A single leucine sat on a loop beside helices crowded with arginines, the one large hydrophobic side chain in an otherwise highly charged patch. That surface belonged to the target, an HTH cro/C1-type domain-containing protein from Alphaproteobacteria.

Target sequence: MSEAMIIDPERLVLVRKTRKIGRPKLAKLTGLSERAIARLEGALNAKGDVPLATVHRIAIALQVRPELLTGQLPFTMAALLPTEVPDCCSCGTCTAH

The starting design, a 63-residue minibinder: PPFDPAKSFEKYMNKYSKDSPIAKKEFEKAYEEVKKQPNLTQDEVEDIVYKTLDKVEELEAQQ

A model of the two together, with the target as the first chain:
Amino acid sequence: MSEAMIIDPERLVLVRKTRKIGRPKLAKLTGLSERAIARLEGALNAKGDVPLATVHRIAIALQVRPELLTGQLPFTMAALLPTEVPDCCSCGTCTAH
Amino acid sequence: PPFDPAKSFEKYMNKYSKDSPIAKKEFEKAYEEVKKQPNLTQDEVEDIVYKTLDKVEELEAQQ
């Protein structure tokens, strides 16, 4: 049973740098090690596949949709706009914003 | 204050190399390369540290 997704390393780097945060801060926010972050950014010849829950934690930390990180959305300025906290599910409050 | 890549790397080297002769050898090699490159960013120093750690772990696994 595999829920793993592949994060695009270039997108991850660009979004993290757009938010002006370092790897130690992103690691703290996501619960990943700094080495794990470096691997996801393509720095260590590692593949970027991670559990879907991990993709969501990274997306929360960077305030983007997880689909941007995996390549399911186009990489556009609109996709880089900060998103709401992901705990906002498909309830009615998300549509009131 | 300006970022000093060699000083930053030295802290990682001291932290990770004290427990293993393999780690000591690999980090000393990487440190010499870092000293030649004064324009490295923090991300680039961390990349070198983590590549060195992966290499050390690979070599130790071969023992």

All structures here were modeled, so every effect on binding is a prediction rather than a measurement. Each candidate was made from, and compared with, the best design so far, called the reference.

The first candidate, S17Y/Y50L/L53Q, was predicted to bind worse than the starting design. It enlarged a binder loop residue and, on helix 3, traded a ring for a leucine and a leucine for an amide. Neither design had a reliable placement on the target, so contacts could not explain the difference.

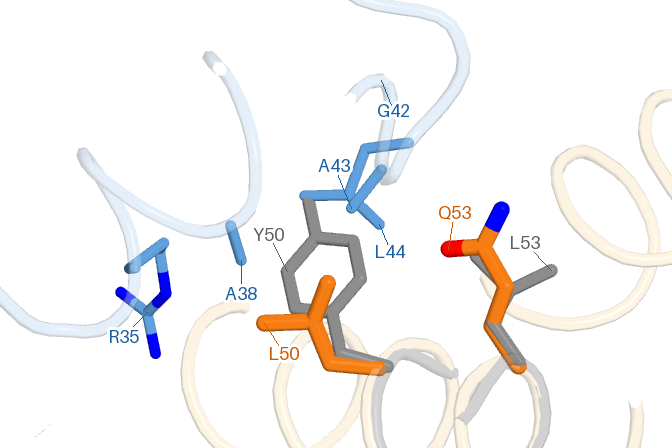
Y50L and L53Q near target R35, A38 and L44, with the old binder overlaid on the new pose, old side chains gray, new ones orange and target residues blue. Each close-up shows one of several predicted models, with close polar atoms joined by dashes; a bond that most other predictions lack is treated as absent in the text.

Predicted binding by D54S/E57R trailed that of the reference. Helix 3 lost two acids and gained an arginine, plausibly a poor exchange for an arginine-rich target, although no dependable complex supported that reading.

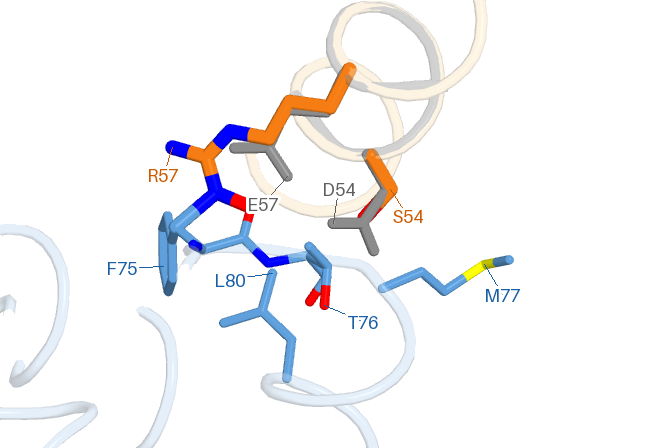
D54S and E57R near target F75, M77 and L80, with the old binder overlaid on the new pose.

As a variant of the reference, Y12V/D54L/E57W was a weaker binder in the calculation. The same acids became hydrophobic and helix 1 lost an aromatic ring, but the binder still found no definite position.

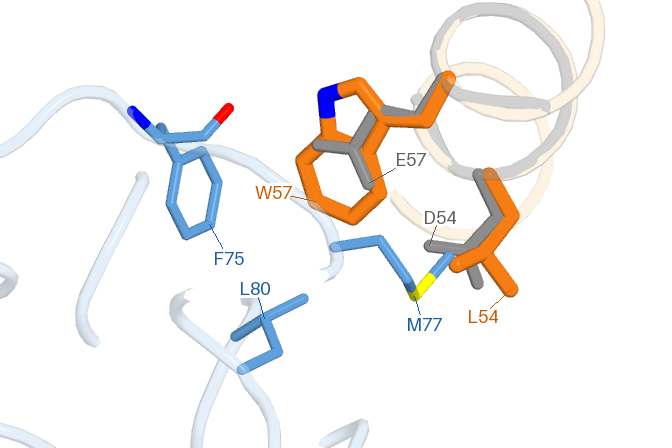
E57W and D54L near target F75, M77 and L80, with the old binder overlaid on the new pose.

All told, D47N/Y50F was expected to bind far more strongly, and it became the reference. Helix 3 now had a well-defined seat. Binder N47 hydrogen-bonded to target R23 and rested against target A43, while binder F50 lay among target E34, R35, A38 and L44. Phenylalanine probably suited the nonpolar surface formed by the alanine, the leucine and the stems of the charged side chains, and the amide offered the arginine a partner without adding charge. Because the substitutions came together, neither could take sole credit.

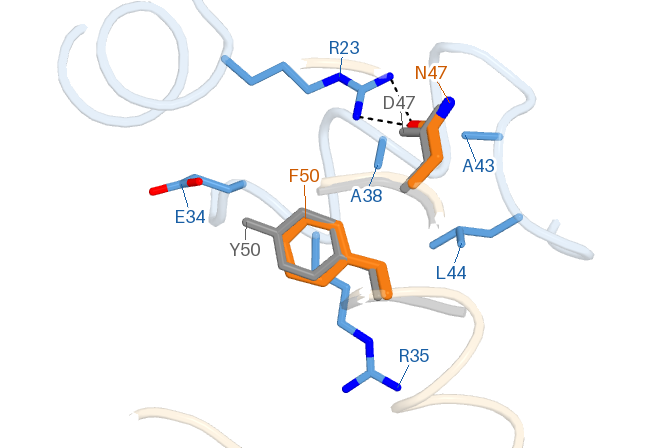
Y50F and D47N with target R23, E34, R35, A38, A43 and L44.

According to the prediction, K25E/F50Y bound worse than the new reference. Binder position 25, on helix 2, made no lasting target contact with either side chain. The restored tyrosine kept the phenylalanine's neighbors and added a hydrogen bond to target E34. Elsewhere, the binder gained a backbone hydrogen bond from D43 to target R23 and a salt bridge from D54 to target R39. These gains did not explain the loss; the cost of desolvating the hydroxyl, or the charge reversal on helix 2, may have outweighed them.

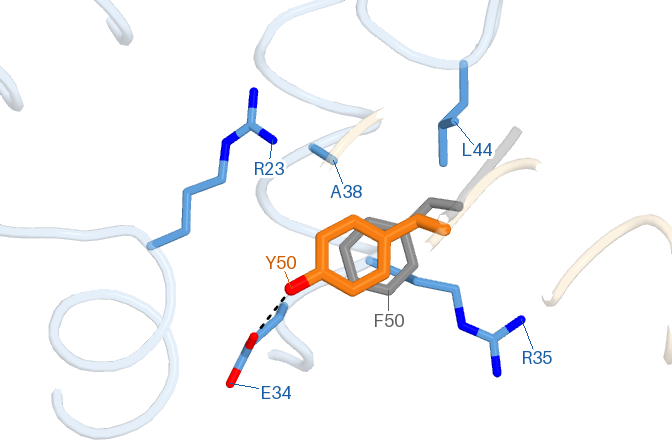
F50Y with target R23, E34, R35, A38 and L44.

Computed binding by P1G/D19N/E57D far surpassed that of the reference, and all three substitutions were carried forward. Binder loop positions 1 and 19 had no persistent target contact before or after. The shorter acid at 57 kept the salt bridge to target R35, and binder D54 gained one to target R39. Aspartate may have fitted this end of the helix better against the arginines. However, the D54 bridge had also appeared in the previous, weaker candidate, and the loop substitutions could have contributed.

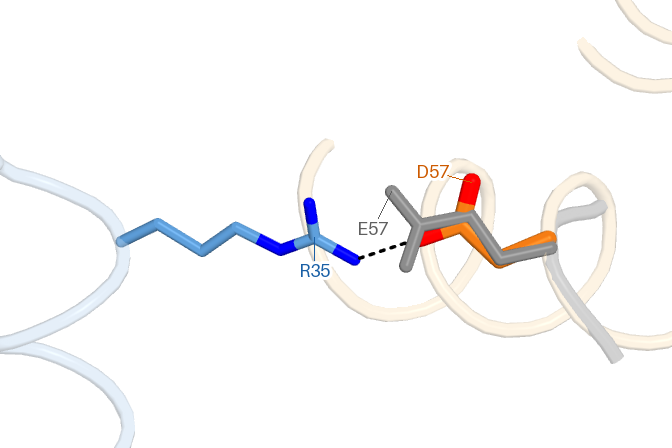
E57D beside target R35.

K11N/Y12R/L53A was modeled as a weaker binder than this reference. Binder position 11 stayed out of steady contact, while R12 replaced the tyrosine's hydrogen bond to target E34 with a salt bridge. Binder L53 had leaned on target R35, which alanine scarcely reached. Lost packing, or another positive charge near a basic surface, may have cost more than the new ion pair returned.

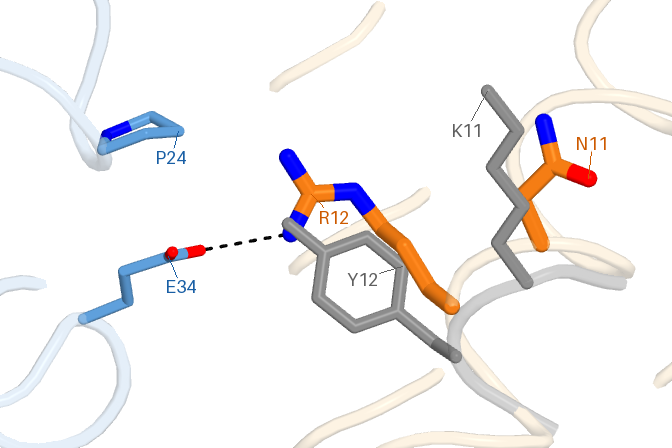
Y12R and K11N with target P24 and E34.

Overall, Y12F/N47Q/L53H was predicted to bind far more weakly. In the reference, binder Y12 and N47 hydrogen-bonded to target E34 and R23, respectively, and binder L53 lay against target R35. Removing the hydroxyl, lengthening the amide and introducing a polar ring could have disturbed all three, and the candidate had no reliable placement.

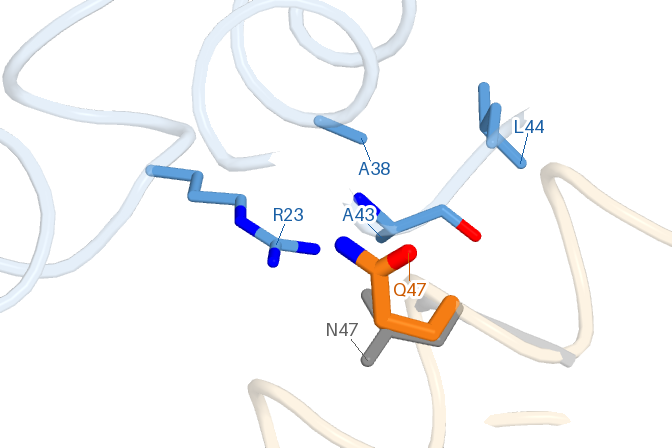
N47Q, overlaid on the reference pose, with target R23, A38, A43 and L44.

By the prediction, N47D/F50L bound far worse than the reference, and the defined complex was lost. Leucine probably could not cover the surface from target E34 to L44 as the flat ring had. Aspartate might seem a natural partner for target R23, but no design carrying it at binder position 47 docked convincingly, though all of them also lacked F50.

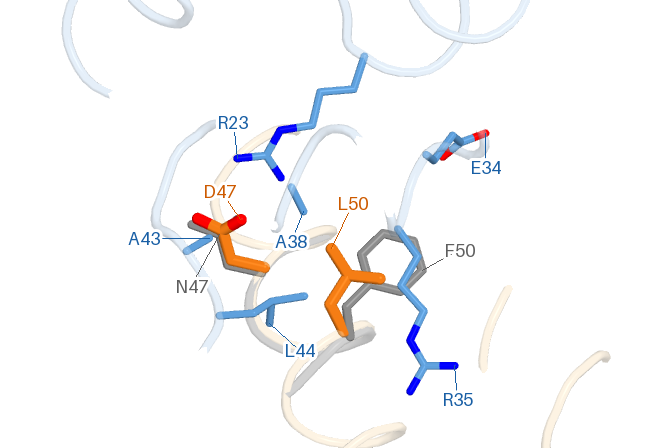
F50L and N47D, overlaid on the reference pose, with target R23, E34, A38 and L44.

Modeled binding by N47H/F50Y/L53Y fell far behind that of the reference. Bulkier side chains replaced those facing target R23, L44 and R35, and no clear binding mode remained. Since tyrosine at binder position 50 had earlier allowed docking, the new rings at 47 and 53 likely added to the damage.

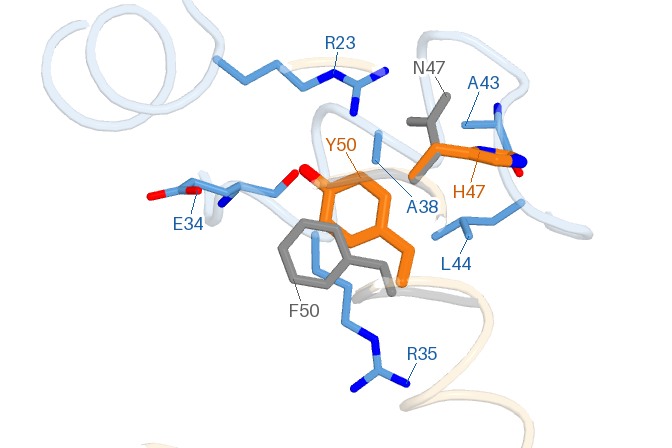
F50Y and N47H, overlaid on the reference pose, with target R23, R35, A43 and L44.

As a variant of the reference, D43H/F50L was a far weaker predicted binder. Binder D43 had formed salt bridges with target R16 and K17 and lain against target R23. A mostly neutral histidine would give up those ion pairs just as position 50 lost its ring, which may explain why the binder no longer settled into place.

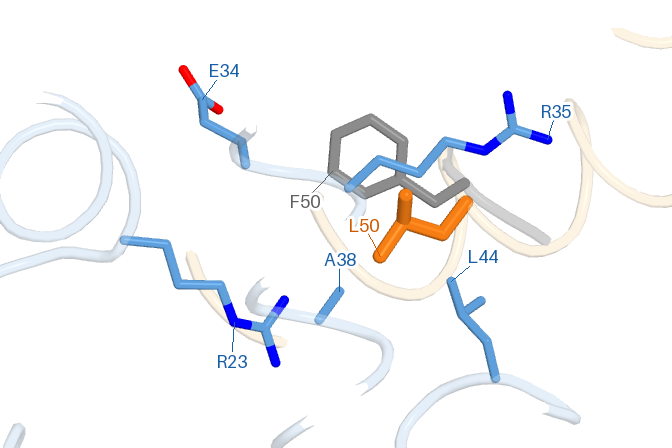
F50L, overlaid on the reference pose, with target E34, R35, A38 and L44.

Taken together, E46V/F50I was expected to weaken binding greatly. Binder E46 had both packed against target R23 and paired with its charge, a pairing valine could not supply. Isoleucine kept position 50 hydrophobic but lacked the ring's shape, and two beta-branched residues may also have destabilized helix 3. No trustworthy complex emerged.

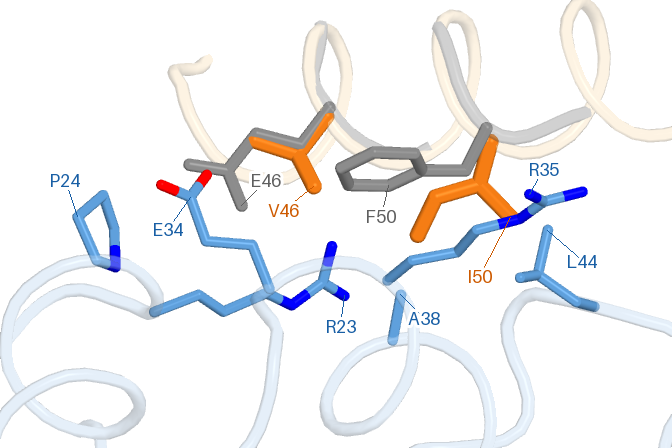
F50I and E46V, overlaid on the reference pose, with target R23, E34, A38 and L44.

The calculation had D43N/E46R/L53M binding far worse than the reference, with no settled orientation. The binder acid facing target R16 and K17 was neutralized, and the one facing target R23 became positive. I would suspect those changes before the conservative methionine beside target R35, although they were not tested separately.

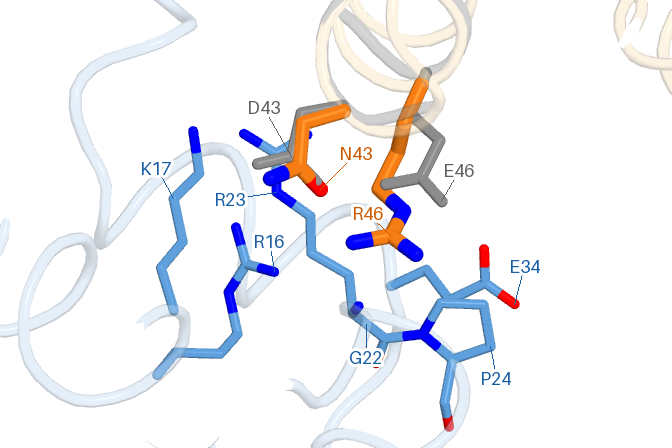
E46R and D43N, overlaid on the reference pose, with target R16, K17, R23 and E34.

Predicted binding by D43E/L53A trailed that of the reference by a wide margin. The binder lost its defined position despite keeping the charge that had engaged target R16 and K17. An earlier candidate with L53A had still docked while hardly reaching target R35, suggesting that length mattered at binder position 43 as well as charge.

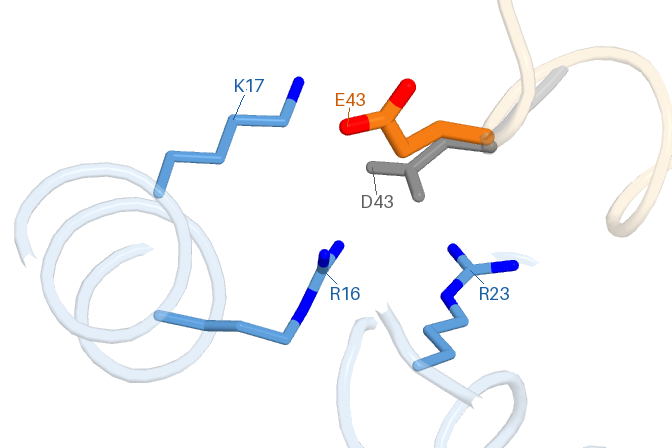
D43E, overlaid on the reference pose, with target R16, K17 and R23.

Relative to the reference, Y12A/K51E/D57N was a far weaker binder in the model. It removed the hydroxyl bonded to target E34, replaced the lysine lying against target L44 with an acid, and neutralized a partner of target R35. With no credible complex to inspect, the loss could not be apportioned.

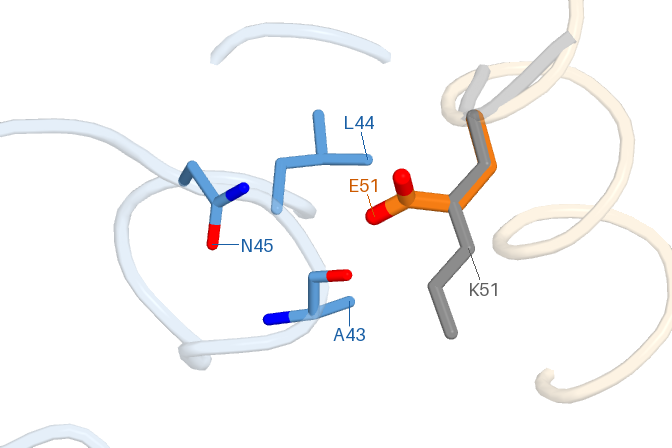
K51E, overlaid on the reference pose, with target A43, L44 and N45.

All told, Y12R/D43W was computed to bind far more weakly, and its placement was uncertain. Binder R12 had previously paired with target E34 in an intact complex. The likelier cause was therefore the bulky, uncharged tryptophan where a small acid had met target R16 and K17.

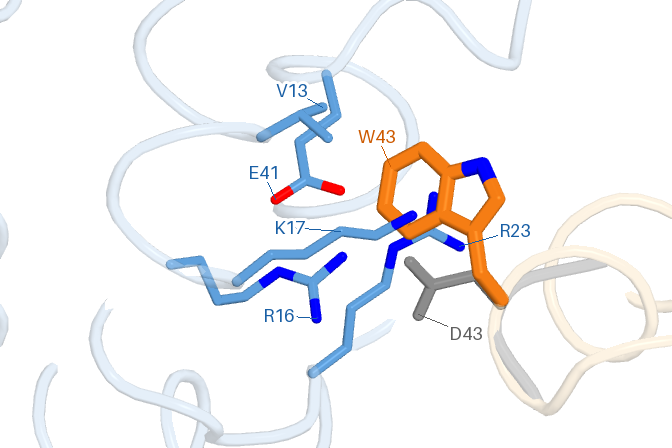
D43W, overlaid on the reference pose, with target R16, K17, R23 and E41.

According to the prediction, N47L/L53Q/D54N bound far worse than the reference. Leucine could not reproduce the side-chain hydrogen bond to target R23, glutamine offered target R35 a more polar packing surface, and asparagine could not form salt bridges with target R35 and R39. Any of these might explain why it had no clear binding mode.

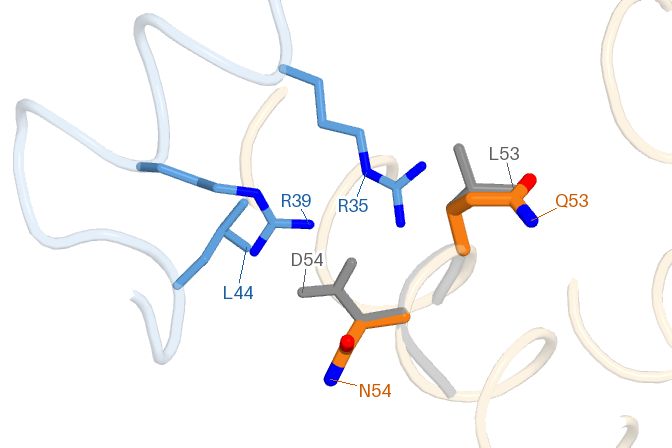
D54N and L53Q, overlaid on the reference pose, with target R35, R39 and L44.

The best design overall was P1G/D19N/D47N/Y50F/E57D, with a confidently modeled interface and far better predicted binding than the start.

Its sequence: GPFDPAKSFEKYMNKYSKNSPIAKKEFEKAYEEVKKQPNLTQDEVENIVFKTLDKVDELEAQQ

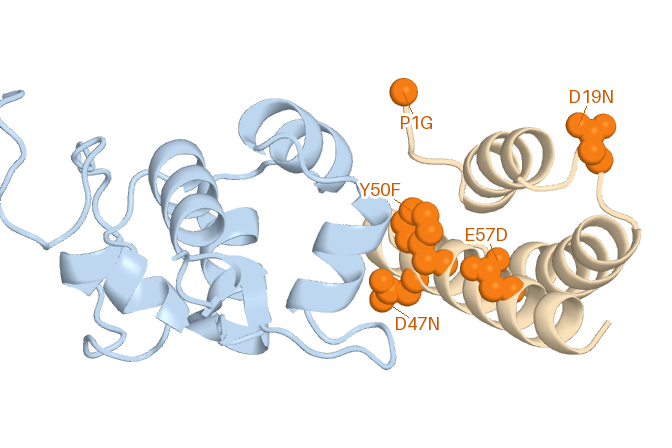
The whole final complex, with the target pale blue, the binder pale orange and side chains that differ from the start as orange spheres.

The predictions favored a binder helix with acids at both ends of its contact face and a neutral center. At one end, a short acid at binder position 43 engaged target R16 and K17, and a glutamate at 46 engaged target R23, despite lying near target E41 and E34, respectively. At the other, aspartates at binder positions 54 and 57 met target R35, with 54 also reaching target R39. Between them, the models preferred a small amide at 47 for target R23 and a phenylalanine at 50 against target A38 and L44. Binder K51 and L53 supplied flanking packing, and binder Y12 reached from helix 1 to target E34.

The changes to avoid were removing or enlarging those acids, placing an aliphatic residue or tyrosine at 50, and disturbing the amide at 47 or the leucine at 53. These preferences were inferred from combined substitutions, so they described the helical face more securely than any single position on it.